Designing a minibinder against a Nevskia VapC toxin

An arginine, with a long, partly greasy side chain and a charged tip, sits among aromatic and aliphatic residues at the site on this target, a type II toxin-antitoxin system VapC family toxin from Nevskia.

Target sequence: MLYFDTSFLLPYFTTEASSTAVETFFSRHDFESFTISQWTATEFHSAISFKIRSGQLAAAMHDAILERFATARAETFLVVLPTAADFELAGGLLRDWKSGLRSGDALHLAIARNREATLVTLDKTLLKVARSLKIAHKTLPGS

Starting binder, 64 residues: RKKRKKRFKSMILAFRIFREIQKKVNKSWLKNGGKGLDKEALKLIKNWNELFKDFKKYAKKKKK

Predicted starting complex, target first:
Amino acid sequence: MLYFDTSFLLPYFTTEASSTAVETFFSRHDFESFTISQWTATEFHSAISFKIRSGQLAAAMHDAILERFATARAETFLVVLPTAADFELAGGLLRDWKSGLRSGDALHLAIARNREATLVTLDKTLLKVARSLKIAHKTLPGS
Amino acid sequence: RKKRKKRFKSMILAFRIFREIQKKVNKSWLKNGGKGLDKEALKLIKNWNELFKDFKKYAKKKKK
Repeated sequence: MLYFDTSFLLPYFTTEASSTAVETFFSRHDFESFTISQWTATEFHSAISFKIRSGQLAAAMHDAILERFATARAETFLVVLPTAADFELAGGLLRDWKSGLRSGDALHLAIARNREATLVTLDKTLLKVARSLKIAHKTLPGS
Repeated sequence: RKKRKKRFKSMILAFRIFREIQKKVNKSWLKNGGKGLDKEALKLIKNWNELFKDFKKYAKKKKK
């Protein structure tokens, strides 16, 4: 099971420096193992809204991007619902204030760990924390 | 299983092309000072959205 956070998904739906590498990653893995959560979906909408408000993305692209995300969510990904246990573990991870871990990222770690999934992320803080906690993780080669 | 894998590969290609369209649209948008899009950029968005509707309809028919 591969669990993707929002940072790994964004380059698949929007043009970013890592877009080709992320596409290659998806093409080389079995998509029946691909998992996201409802939290991932919430963050995706927030990230697209921010890219538009910040002038990174033309507002005219908004609906087209969201439609493609909705299609991939329905056809490609297993979508899990975060549980009370996921939120409890995330809160526990956040007790380590020196880690720099944000609440949304802590929830991704918890979701992946509680399901014994491999966390797939581009976020350097999330990778650092996953490594220190011995949570299975992957990223792009040479990232 | 075999059909889903072919469908997924088609989606990868469709999203790659869409990202190229995003690059062109953003370039036009920035060239206009963030005020709007030229006619070519608007046509690209419209044409690709219509093609993607057909891609979605094909998937729905196969599920039935």

All the structures and outcomes here come from computation, and none has been measured. The binder has two helices, and the second reaches that arginine, target Arg68. Replacements are always in the binder, and each mutant is built on and compared with the best design so far.

The first mutant is Arg1Lys/Arg7Lys. Arg1 has no steady contact, while Arg7 forms a salt bridge with target Glu75. Swapping in these lysines is predicted to leave a much weaker binder, with no reliable pose. Lysine's shorter reach at position 7 may be responsible, though the two replacements aren't separated.

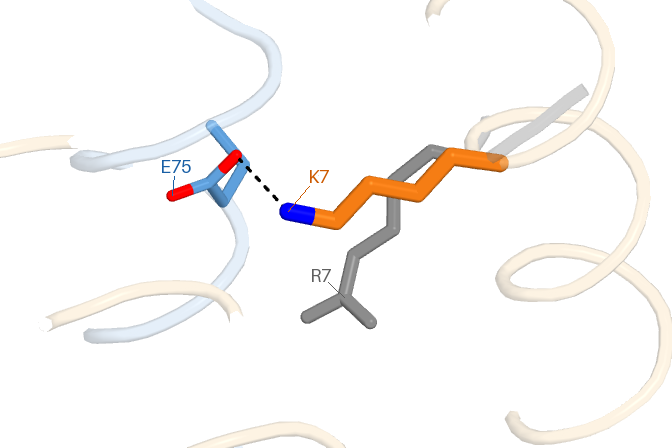
Arg7Lys beside target Glu75, with the old side chain gray, the new one orange and target residues blue. Only one of the repeated predictions is pictured each time, with dashes for its possible hydrogen bonds; the text counts only contacts that most of the models share.

Asn26Leu replaces a residue that hydrogen bonds to the backbone of target Gln56 and Ala58 and touches Leu57. Predicted affinity goes down, and the binder's placement becomes uncertain. Leucine's side chain cannot make those hydrogen bonds, which probably matters in this design.

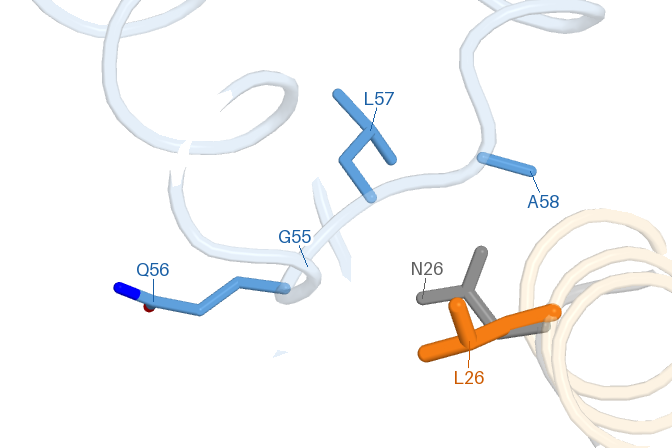
Asn26Leu beside the target loop from Gly55 to Ala58.

Phe8Lys changes a ring nestled against target Phe26, Phe31, Phe34 and Thr76. With it present, the modelled hold loosens sharply and no dependable complex emerges. The likely cost is trading aromatic packing for a charge in a greasy pocket.

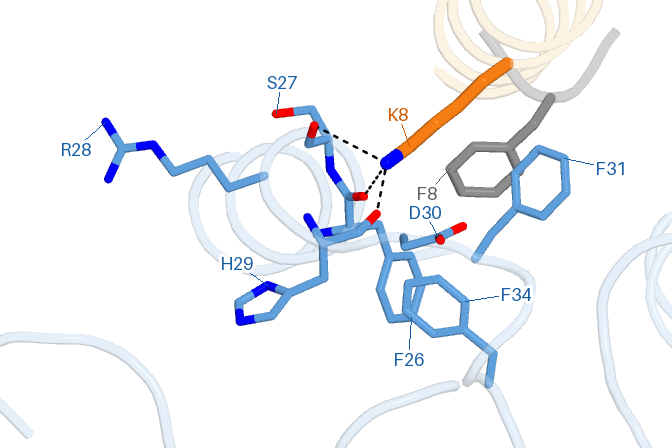
Phe8Lys near target Phe26, Phe31 and Phe34.

In Ile12Leu/Phe18Lys, the isoleucine lies against target Tyr12, Glu23 and Ser27, and the phenylalanine against target Met61, Ala64, Ile65 and Arg68. The computed interaction is far weaker than that of the best design so far, with no trustworthy pose. Lysine beside hydrophobic residues and an arginine looks unfavorable, but Ile12Leu could contribute.

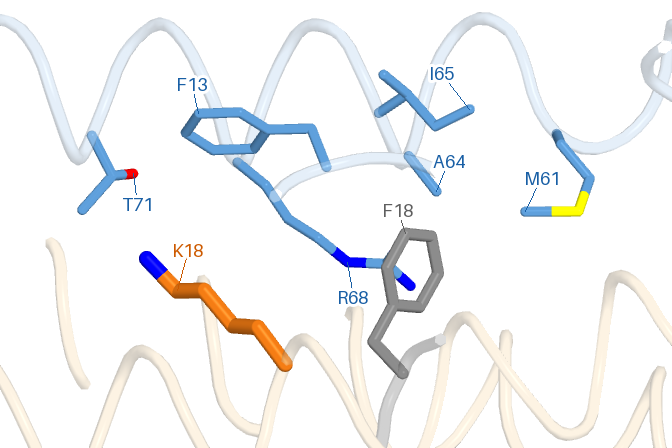
Phe18Lys near target Met61, Ala64, Ile65 and Arg68.

Next is Gln22Asp/Trp29Phe. Gln22 hydrogen bonds to the backbone of target Phe13 and Thr15 and touches Thr14, Met61 and Ile65; Trp29 covers target Gly55, Leu57 and Ala58. The bottom line is much poorer predicted binding, without a settled pose. Shrinking both side chains may remove more support than this design can spare.

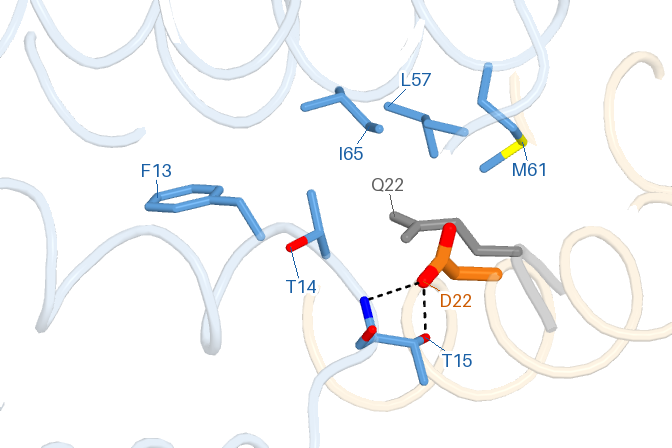
Gln22Asp near target Phe13, Thr14, Thr15 and Met61.

Phe8Leu/Arg19Lys/Ala59Gln alters the pocket ring, an alanine that grazes target Glu75, and a well-connected arginine. Arg19 makes hydrogen bonds involving target Tyr12 and Thr15 and a salt bridge with target Glu23. According to the model, binding decreases greatly and the pose is unresolved. Losing the ring or the arginine's network could each explain it.

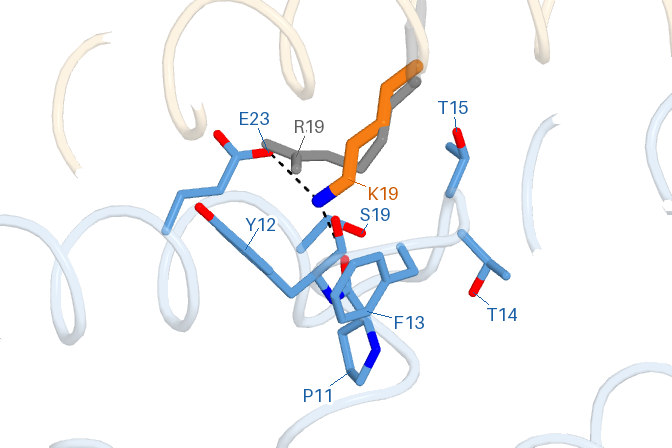
Arg19Lys near target Tyr12, Thr15 and Glu23.

Phe18Ile/Trp29Phe trims the rings over target Met61 and the Gly55 loop. The pair is expected to make a far weaker binder, again with no credible placement. Reduced hydrophobic coverage is a plausible cause, though neither replacement can be singled out.

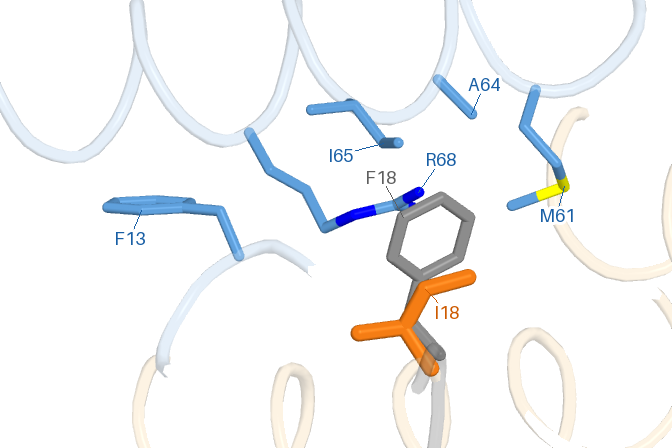
Phe18Ile near target Met61, Ile65 and Arg68.

Lys23Glu/Ala59Leu changes a lysine touching target Thr15 and the alanine near target Glu75. Predicted affinity goes up, so both are carried forward. The new glutamate still touches Thr15 and Leu59 rests on Glu75, while binder Lys63 gains a salt bridge to Glu75 and binder Trp48 meets target Arg68. The second helix may be seated better, but the credit belongs to the pair.

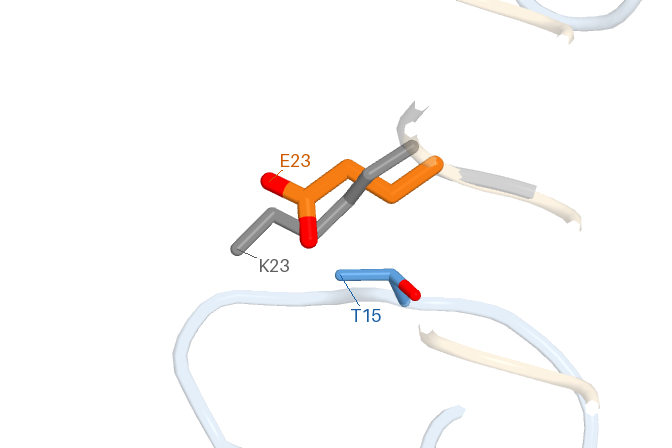
Lys23Glu beside target Thr15.

Arg4Lys/Phe8Met/Arg19Ile changes the pocket ring and the networked arginine, plus Arg4, which touches target Phe31 and pairs with Glu32. The predicted hold loosens drastically, leaving no convincing pose. Methionine lacks a flat ring and isoleucine a polar tip, so several losses may add up.

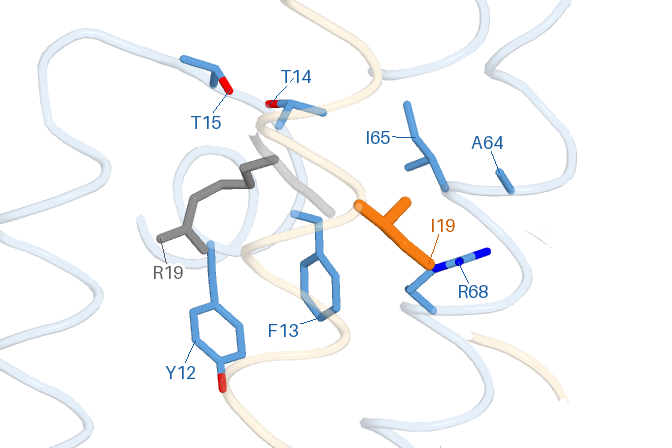
Arg19Ile, with the mutant laid onto the earlier design's pose, near target Tyr12, Phe13, Thr14 and Thr15.

Phe8Arg/Arg19Asn revisits the contacts with the target's phenylalanine pocket and its Tyr12 and Glu23. The modelled interaction is weaker than that of the best design so far. Arg8 hydrogen bonds to the backbone of target Asp30 and Glu32 but keeps only Phe34 from the pocket. Asn19 bonds to target Tyr12 and Arg68 but loses the salt bridge, and binder Arg4 loses its contacts too. The new hydrogen bonds apparently don't cover those losses.

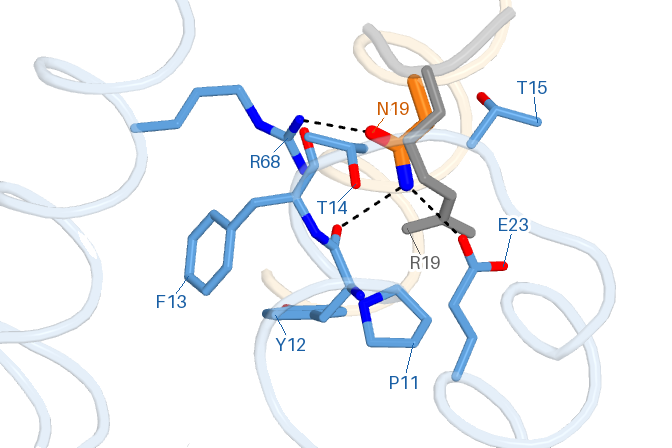
Arg19Asn near target Tyr12, Glu23 and Arg68.

Arg1Ser/Glu23Ala changes the free end of the binder and its glutamate against target Thr15. The upshot is improved predicted binding, and both stay. Ser1 makes no steady contact, Ala23 still touches Thr15, and binder Gln22 loses contact with target Phe13 and Thr14. These contacts don't explain the gain.

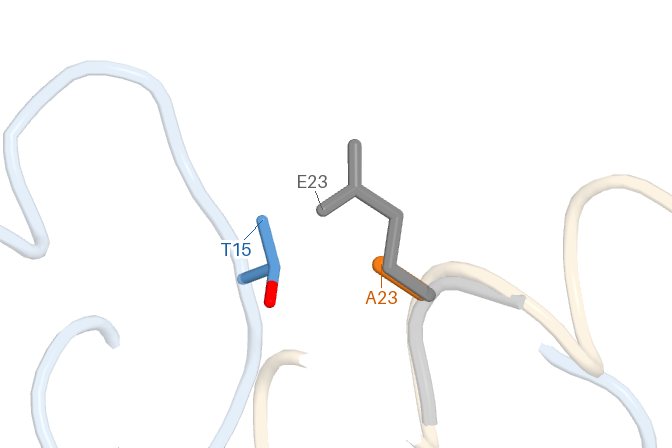
Glu23Ala beside target Thr15.

Now Trp29Phe comes alone, at the target's Gly55 loop. In the model it leaves binding about the same and is not kept. Phenylalanine covers the same Gly55, Leu57 and Ala58, and binder Gln22 recovers its lost contacts. One ring seems sufficient here.

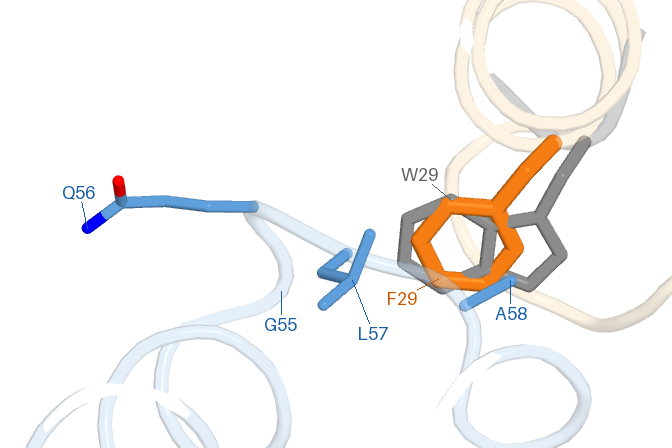
Trp29Phe beside target Gly55, Leu57 and Ala58.

Glu20Leu replaces a residue that only brushes target Thr15. It should give about as good a binder, by prediction, and is set aside. Leucine is equally peripheral, so it probably has little to bury against.

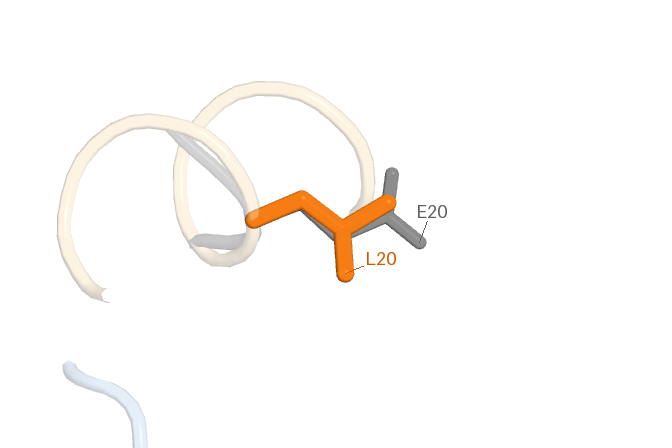
Glu20Leu, with no target residue close enough to be drawn.

In Met11Leu/Phe15Leu, the methionine touches target Ala72 and Glu75, and the ring touches target Tyr12, Phe13, Arg68 and Ala72. Predicted affinity rises, and both leucines are adopted. Leu11 keeps Ala72, and Leu15 keeps Tyr12, Phe13 and Arg68. With no added contacts, a better fit or leucine's liking for helices may be the reason.

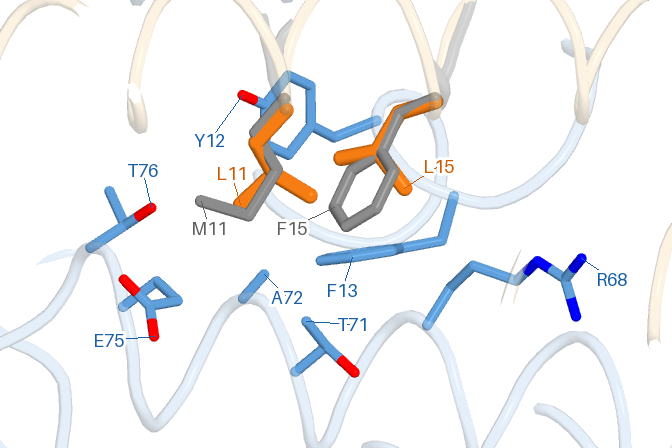
Met11Leu and Phe15Leu near target Tyr12, Phe13, Arg68 and Ala72.

Arg4Lys/Trp29Phe/Lys62Leu changes the arginine at target Phe31 and Glu32, the ring on the loop, and a lysine with no steady contact. With all three present, the computed hold tightens, so they are retained. Lys4 keeps Phe31 without the salt bridge, Phe29 keeps the loop, and Leu62 has no steady partner. Binder Leu37 reaches target Ala58 and Gln22 again meets target Phe13 and Thr14, while binder Asn26 loosens its grip on the loop. Trp29Phe alone was neutral earlier, so the gain may depend on its companions.

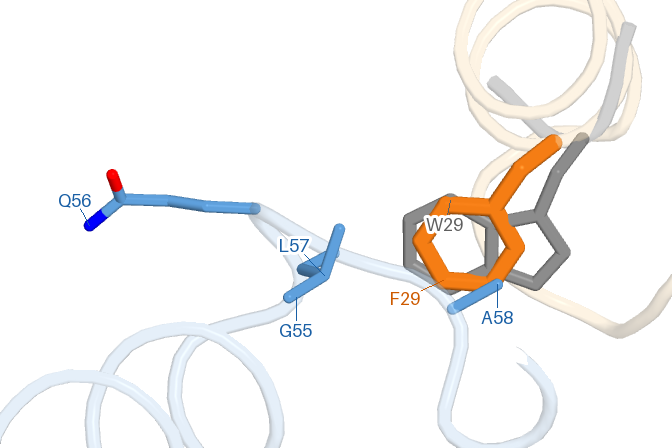
Trp29Phe against the target loop from Gly55 to Ala58.

Trp48Ala removes a large side chain from a residue whose backbone hydrogen bonds to target Arg68. The predicted interaction is stronger than that of the best design so far, and the alanine stays. The hydrogen bond survives, since it needs no side chain. Alanine may relieve crowding or steady the helix, but the contacts don't show why it helps.

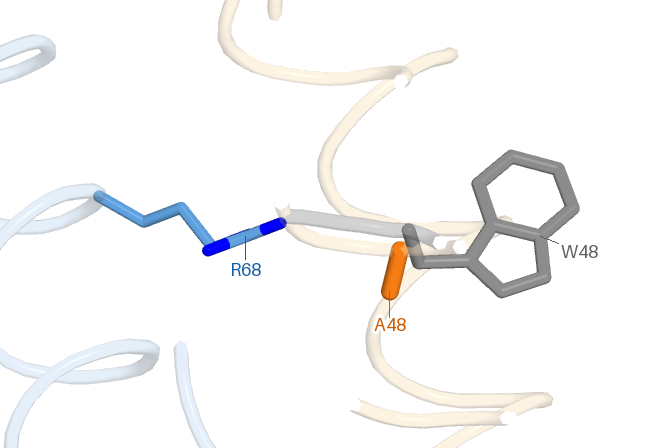
Trp48Ala beside target Arg68.

Lys5Leu changes a residue touching target Phe31. The net result is essentially unaffected predicted binding, so lysine remains. Leucine touches the same ring, suggesting that lysine's carbon chain already does the job.

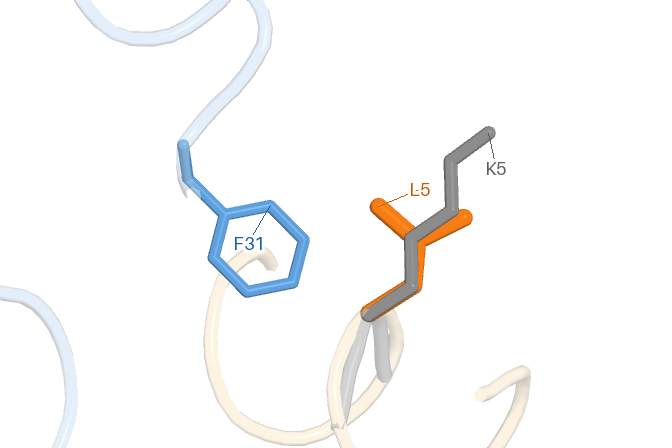
Lys5Leu beside target Phe31.

Phe18Ile/Gln22Asp changes the ring on the target's Met61 to Arg68 stretch and the glutamine bonded to the backbone of target Phe13 and Thr15. The model leaves binding roughly unchanged, and the pair is not adopted. Ile18 touches only Arg68, while Asp22 touches Met61 and gains a salt bridge to Arg68, perhaps offsetting the lost packing and hydrogen bonds. Each replacement appeared earlier in a much weaker mutant with Trp29Phe, so their effects seem to depend on context.

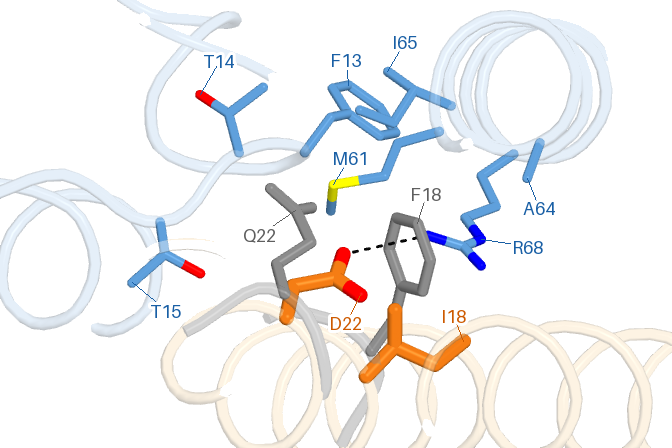
Phe18Ile and Gln22Asp near target Phe13, Thr15, Met61 and Arg68.

The best design overall is the one obtained with Trp48Ala. It carries Arg1Ser/Arg4Lys/Met11Leu/Phe15Leu/Lys23Ala/Trp29Phe/Trp48Ala/Ala59Leu/Lys62Leu and is predicted to bind far better than the start, with a confidently modelled interface.

Final sequence: SKKKKKRFKSLILALRIFREIQAKVNKSFLKNGGKGLDKEALKLIKNANELFKDFKKYLKKLKK

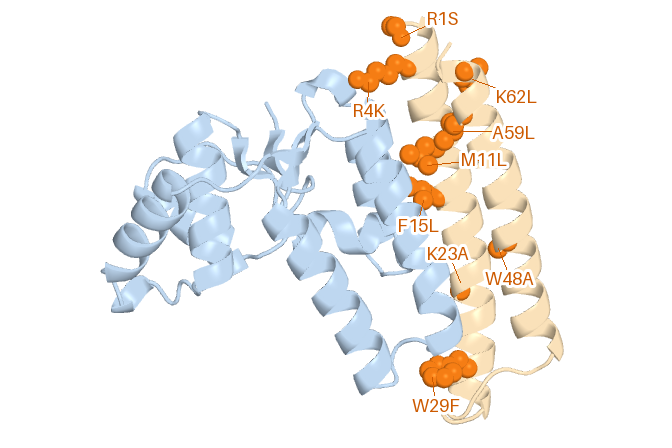
The final complex, with the target pale blue, the binder pale orange and side chains that differ from the start as orange spheres.

The predictions favor a hydrophobic face on the binder's first helix: Phe8 in the target's phenylalanine pocket, leucines at 11 and 15, and either aromatic tested at 29. They favor keeping binder Arg19 for target Tyr12 and Glu23, and Arg7 for target Glu75, although neither was changed alone. Binder Phe18 with Gln22 suits the region around target Met61, with isoleucine plus aspartate a comparable alternative in the improved design. On the second helix, the favored arrangement has a small Ala48, polar Asn49 and aromatic Phe52 around target Arg68, with Leu59 and Lys63 at target Glu75 and Lys56 at target Glu67, though only 48 and 59 were varied.

The predictions argue against a positive charge at binder position 8, probably against lysine at 18, and against leucine at 26 while the asparagine there grips the target's loop. Adding leucine at the edges, at 5 or 20, brings no predicted benefit.